Researcher: An arginine stands out among the small and hydrophobic side chains of a helix near the C-terminus of the target, a WbuC cupin-fold metalloprotein from Sphingomonadaceae. The binder is a nanobody, and both chains are numbered sequentially.

The target sequence: MEAIDRTFLETLGRQAAASPRRRQHFNLHTSYADPCQRLVNYLWHDSYIRPHRHSADPKPETLIALQGQMGCIDFDGNGNVVSVVRFGAGSDCAAIIVEPGEWHTVVALTEAAALLEVKAGPFDPSAAKEPALWAAEEGSDAANVYLARLQALFG

The starting nanobody: EVQLAESGGGLVEPGGSLRLSCAASGRVSSILFIGWGRQAPGKQRELVATIFRDGRTVYVDSVKGRFTISRDNAKNTVYLQMNSLKPEDTAVYYCNAHSAINPRASGLSWGQGTQVTVSS

Predicted starting complex, target first:
Amino acid sequence: MEAIDRTFLETLGRQAAASPRRRQHFNLHTSYADPCQRLVNYLWHDSYIRPHRHSADPKPETLIALQGQMGCIDFDGNGNVVSVVRFGAGSDCAAIIVEPGEWHTVVALTEAAALLEVKAGPFDPSAAKEPALWAAEEGSDAANVYLARLQALFG
Amino acid sequence: EVQLAESGGGLVEPGGSLRLSCAASGRVSSILFIGWGRQAPGKQRELVATIFRDGRTVYVDSVKGRFTISRDNAKNTVYLQMNSLKPEDTAVYYCNAHSAINPRASGLSWGQGTQVTVSS
Repeated sequence: MEAIDRTFLETLGRQAAASPRRRQHFNLHTSYADPCQRLVNYLWHDSYIRPHRHSADPKPETLIALQGQMGCIDFDGNGNVVSVVRFGAGSDCAAIIVEPGEWHTVVALTEAAALLEVKAGPFDPSAAKEPALWAAEEGSDAANVYLARLQALFG
Repeated sequence: EVQLAESGGGLVEPGGSLRLSCAASGRVSSILFIGWGRQAPGKQRELVATIFRDGRTVYVDSVKGRFTISRDNAKNTVYLQMNSLKPEDTAVYYCNAHSAINPRASGLSWGQGTQVTVSS
């Protein structure tokens, strides 16, 4: 039995803090062939995940809050916000399901947050995420402004 | 819905200053943030600055220290004070505002834009 305990999350959080993207994932499966792909993702408040969709390998993704509060944002193909859902600590929503092909992102609403992502395997590493061209690139000058705007959608 | 009207654009020499205004009308109480974007010829529209309901401001790095966004709540107007202007700041400047979302509809509104030209 292996536990995703406080020490595990603290270690992942330190790795996230040192990462340029201000987030760090950890795969719970041992190979891409595993029929149940699972990962833990730890993200700091300033971590910007560019809106994207998974058109090449379309599978539902279940995102389960482990720590902190997050917001999920759905977009149309022109970058207009379609819906927002907060999940995790302090909300009435523990988990969300991202349907195949939806333009989406996740933002942290607390200083830090962590989630468990689950989707069907096998994982095809050649099936790249499709980034939203209307959204700021990660690491760009505009990224911090855009992230702050996305977080403000939650009040 | 929210309507936005920009003003204050014009021609200015490098090093000069301009103050843009964005007057908001309609359902202004639902606005979560107001900001400015700009689009230079042949380029994509980019964000510049934002002021949030609580008064917090954020800026892109290329304008920090030169541009200041502020708000006059009595007039429902947001200002962008642009100092130390450079030729690279030449663009159409657009005001934008985002309202609270409920239900599944975008609350983003854009103005029609005001031209800023920095040239000697």

How do they meet?

Modeller: All structures and outcomes here come from a prediction model, so real binding may differ. That arginine, target R149, hydrogen-bonds to binder T50 and N96, with binder F33, L47 and F52 packed around it. Binder L32 and H98 lean on target L153 further along the helix, and CDR3 reaches a strand at target V81. This design is the first reference.

Researcher: What does L32F+T50R do to the binder?

Modeller: Predicted binding is far weaker. In the reference, L32 in CDR1 rests on target L153 and T50 in CDR2 bonds to target R149, but the variant has no reliable pose. An arginine facing R149 could bring crowding and repulsion, although this pair cannot separate the mutations.

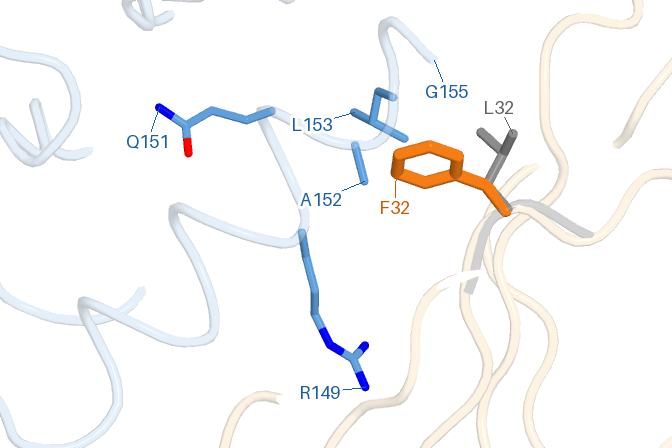
Binder L32F near target R149, A152 and L153, with the old side chain gray, the new one orange and the target blue. These views use one predicted model apiece and draw its polar contacts as dashes; the text goes by what most predictions agree on, which may be fewer bonds.

Researcher: And H98E, in CDR3?

Modeller: It is expected to hurt badly. The histidine lay against target L153, and with glutamate the nanobody cannot be placed with confidence. In this sequence, a charge may be a poor substitute for that ring contact.

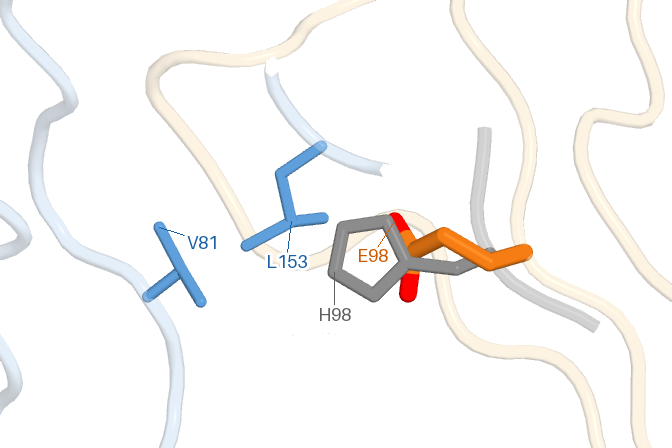
Binder H98E with target V81 and L153.

Researcher: What about F33N, in CDR1?

Modeller: It underperforms severely in silico. The phenyl ring covered target R149 and A152, and the docking becomes uncertain without it. Small, polar asparagine probably cannot replace a broad face against the arginine and the alanine's methyl group.

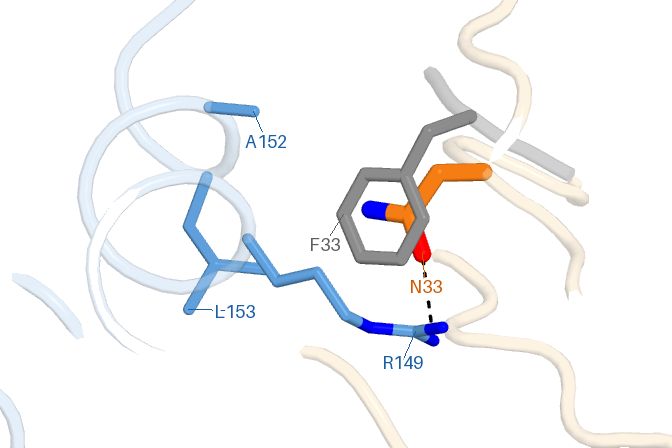
Binder F33N with target R149, A152 and L153.

Researcher: How does L32F fare alone?

Modeller: It is predicted to be very harmful. The arrangement that put leucine on target L153 gives way to no dependable complex, perhaps because a rigid ring fits poorly there. L32F could therefore account for the earlier paired result, leaving the effect of T50R unknown.

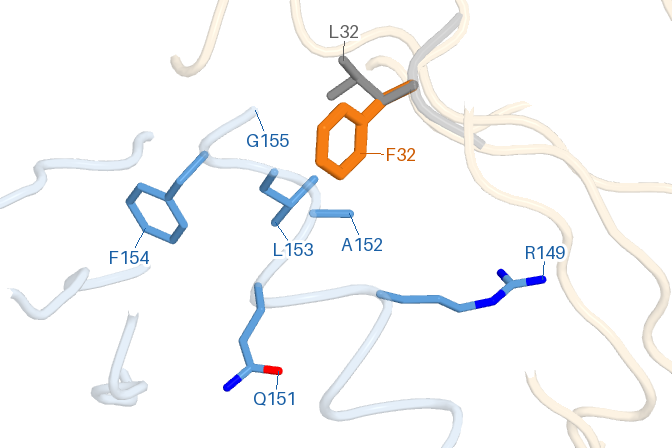
Binder L32F with target A152, L153 and F154.

Researcher: And T50N?

Modeller: It is expected to reduce affinity sharply. Threonine hydrogen-bonded to target R149, whereas this variant finds no clear binding mode. Asparagine can also accept hydrogen bonds, so the position of the oxygen, or threonine's branched shape, seems to matter more than polarity alone.

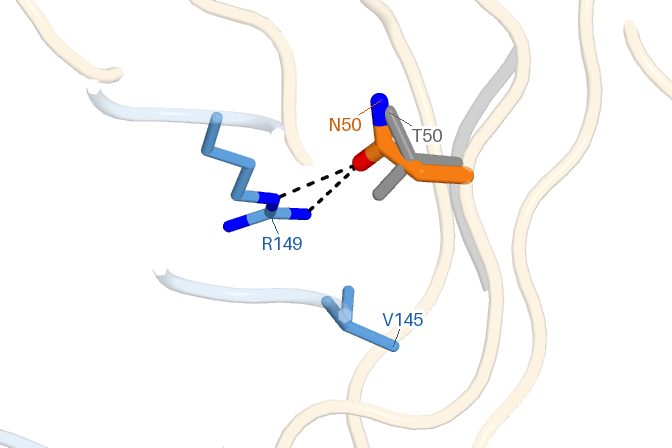
Binder T50N with target V145 and R149.

Researcher: What happens with G35D, in CDR1?

Modeller: Predicted binding is much weaker. Glycine only grazed target R149, and no trustworthy salt bridge or pose emerges with aspartate. Despite the complementary charge, there may be no room for a side chain.

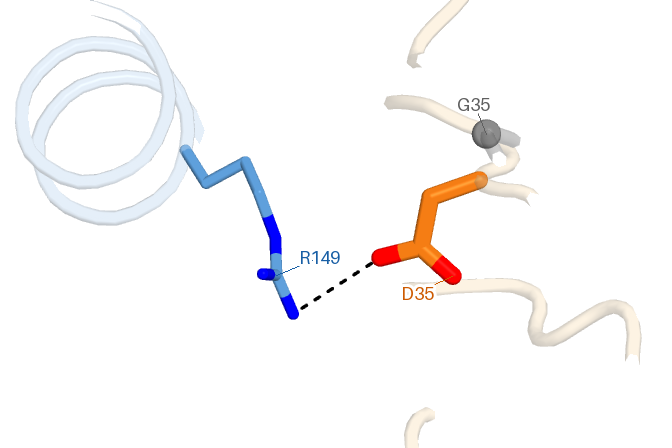
Binder G35D with target R149.

Researcher: And L32V?

Modeller: This variant underperforms by a wide margin in silico, with its placement unresolved. Valine is hydrophobic but shorter, and may not reach target L153 as leucine did. Together with phenylalanine, it suggests that shape matters here.

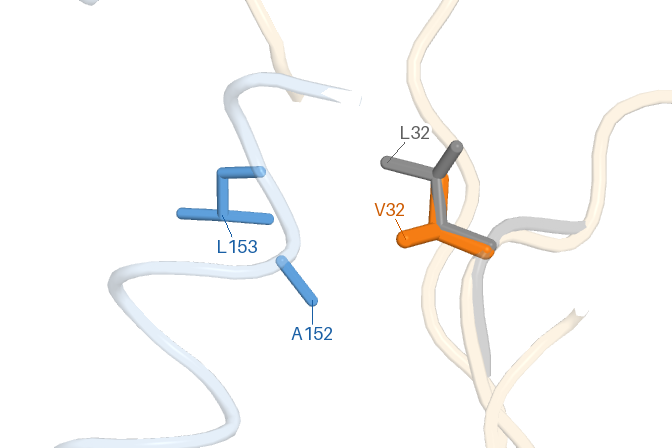
Binder L32V with target A152 and L153.

Researcher: What about D54N, in CDR2?

Modeller: It is expected to help, and the variant becomes the reference. Neither residue keeps a steady contact with the target, so local contacts do not explain the benefit of removing this charge. Elsewhere, binder T50 now packs against target R149, binder R104 forms a backbone-to-backbone hydrogen bond with target V84, and binder A105 settles on target V82. Binder L32 loses its packing on target L153. The gain may reflect CDR3 engaging the strand more fully.

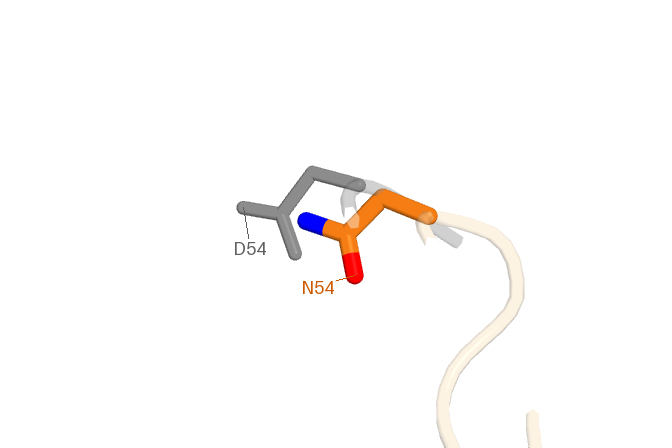
Binder D54N, with no target residue near enough to be drawn.

Researcher: With D54N carried forward, what does T50A+L108M do?

Modeller: It is expected to hurt greatly, and leaves no convincing pose. T50 both bonded to and packed against target R149, while L108 in CDR3 merely brushed target N80 and R149. The missing hydroxyl is a plausible cause, but neither mutation is isolated.

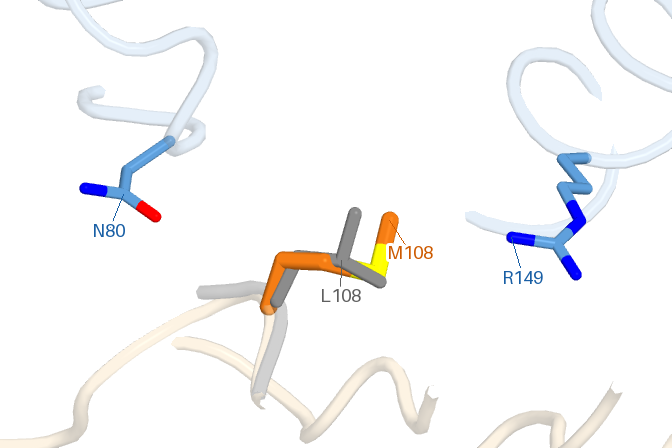
Binder L108M with target N80 and R149.

Researcher: And T50G by itself?

Modeller: Predicted binding is far weaker, with the nanobody's position in doubt. Glycine offers target R149 neither threonine's hydroxyl nor its packing surface. As with asparagine, the likely problem is losing a close fit to the arginine.

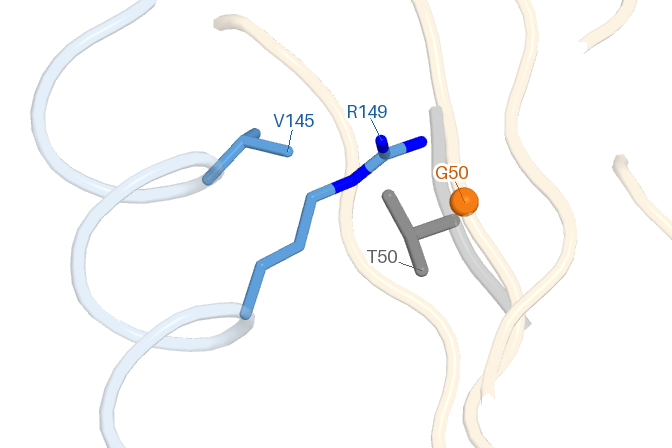
Binder T50G with target V145 and R149.

Researcher: How about H98L?

Modeller: It is predicted to be highly harmful. Histidine packed against target L153, and although leucine is a natural partner for another leucine, no credible complex results. Hydrophobicity alone appears insufficient here.

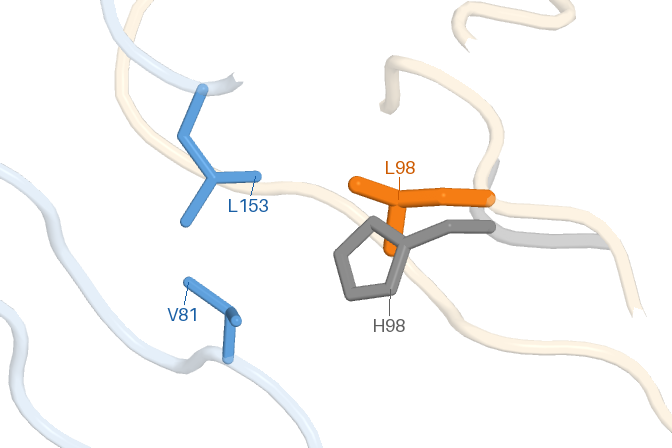
Binder H98L with target V81 and L153.

Researcher: What does F52L do in CDR2?

Modeller: It is expected to reduce affinity greatly. The ring spanned target A148, R149 and A152, and the leucine variant has no settled orientation. The alanines probably leave a shallow surface beside the arginine that a flat ring covers better.

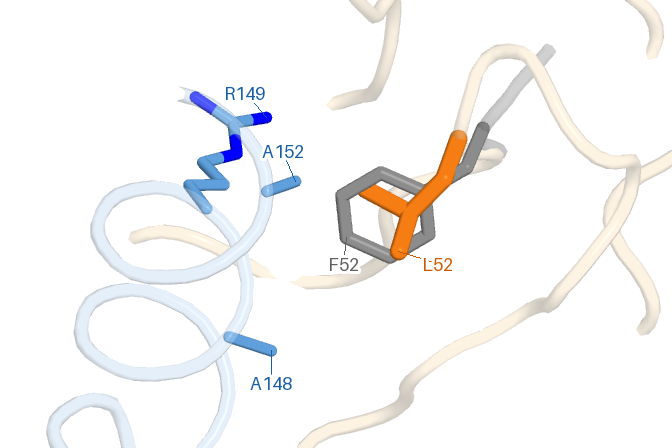
Binder F52L with target A148, R149 and A152.

Researcher: And F33W+G107N?

Modeller: The pair underperforms badly in silico. F33 sat on target R149 and A152, and G107 in CDR3 skimmed target N80, but the new contacts cannot be assigned reliably. Tryptophan may be too bulky, though the asparagine could also be responsible.

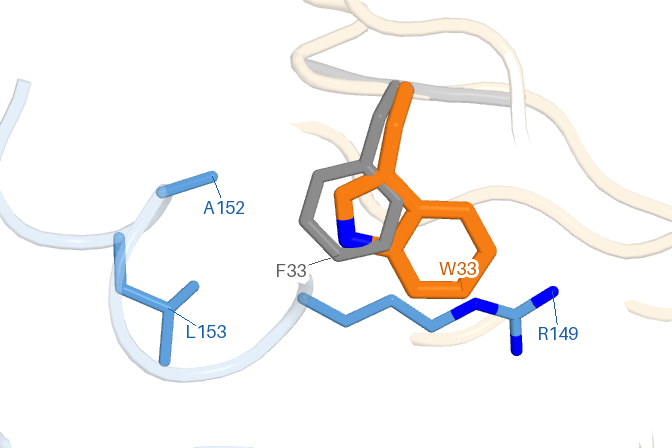
Binder F33W with target R149, A152 and L153.

Researcher: What does G35D do now that D54N is present?

Modeller: Again it is expected to hurt severely. Glycine's faint contact with target R149 gives way to an uncertain complex, consistent with a space too tight for aspartate in either background.

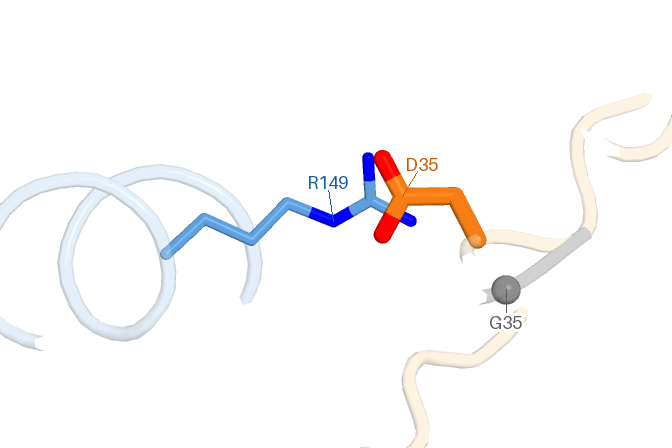
Binder G35D beside target R149.

Researcher: And L32K?

Modeller: Predicted binding is much weaker, with no well-defined pose. Leucine hardly reaches target L153 in this reference, so that contact does not explain so large an effect. It might instead support the shape of CDR1 in a way that charged lysine cannot.

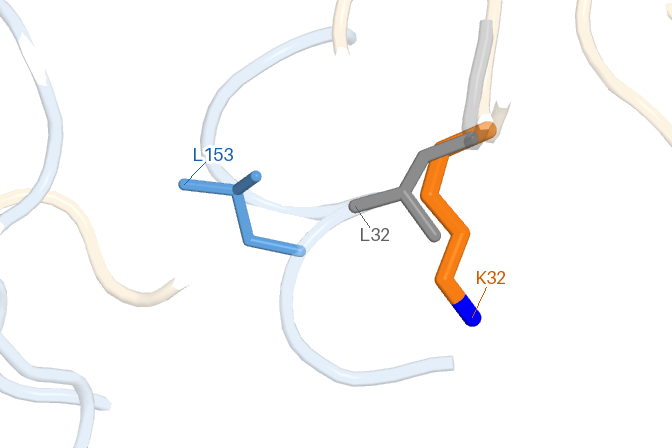
Binder L32K with target L153.

Researcher: What about N102S+G107R, both in CDR3?

Modeller: Together they are expected to enhance affinity, and both join D54N in the reference. Position 102 has no lasting target contact before or after. Arginine at 107 packs against target N80, which glycine only grazed, and its long chain and polar tip plausibly suit that amide. Still, neither mutation can take the credit alone.

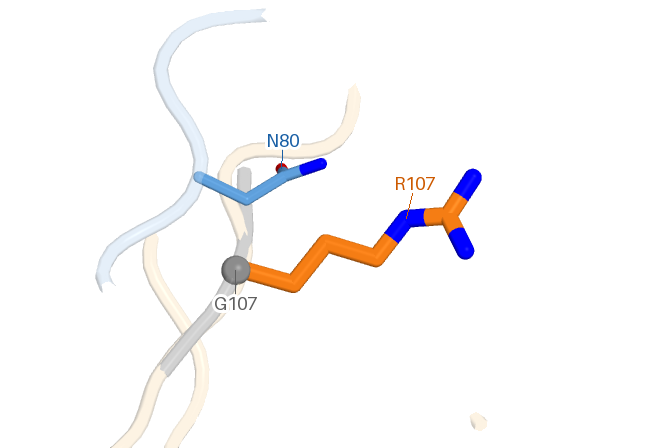
Binder G107R with target N80.

Researcher: How does H98E fare on this reference?

Modeller: It outperforms the reference in silico and is kept. Here histidine only lightly touched target V81 and L153, whereas glutamate packs against L153, presumably through its methylene groups. Binder L108 gives up a backbone hydrogen bond to target N80. The same mutation was predicted to be very harmful in the starting design, so the intervening mutations may have changed how CDR3 sits, or made a negative charge easier to accommodate.

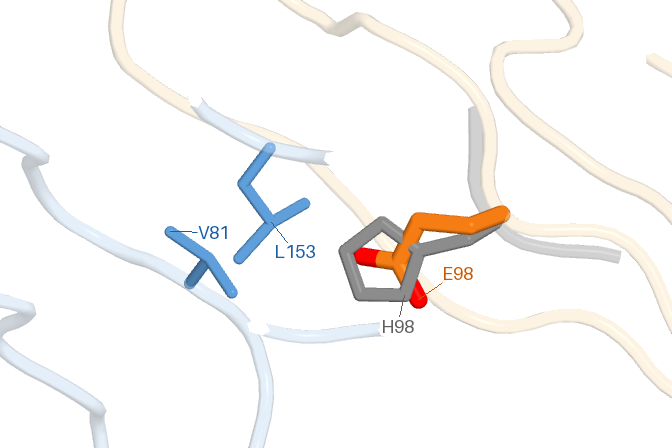
Binder H98E beside target V81 and L153.

Researcher: Which design is best overall?

Modeller: The one carrying D54N+H98E+N102S+G107R, which far outperforms the start in silico and has a confidently predicted interface.

Its sequence: EVQLAESGGGLVEPGGSLRLSCAASGRVSSILFIGWGRQAPGKQRELVATIFRNGRTVYVDSVKGRFTISRDNAKNTVYLQMNSLKPEDTAVYYCNAESAISPRASRLSWGQGTQVTVSS

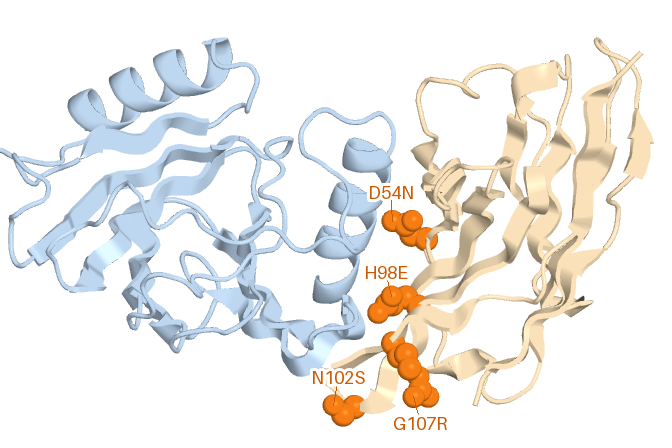
The final complex, with the target pale blue, the binder pale orange and the side chains from D54N+H98E+N102S+G107R as orange spheres.

Researcher: So what does this target want from a binder?

Modeller: The predictions favor a close fit around target R149: phenyl rings at binder 33 and 52, threonine at 50 for hydrogen bonding and packing, and glycine at 35. Binder N96 also bonds to that arginine, hydrophobic L47, V58 and V60 cover the helix around target V145, and binder D61 and S62 hydrogen-bond to target D141, though no variant tests these positions.

They also favor CDR3 lying along the target's strand, with binder R104 and S106 pairing backbones with target V84 and V81, binder A105 on target V82, and binder R107 on target N80. Neutral asparagine is preferred to aspartate at binder 54, and glutamate at 98 is favored only in the variant carrying the other retained mutations.

In the binder, they argue against shrinking either ring, replacing T50 or L32, and putting aspartate at 35 or leucine at 98. The predicted gains come from leaving the residues around the target's arginine intact and adjusting those further out.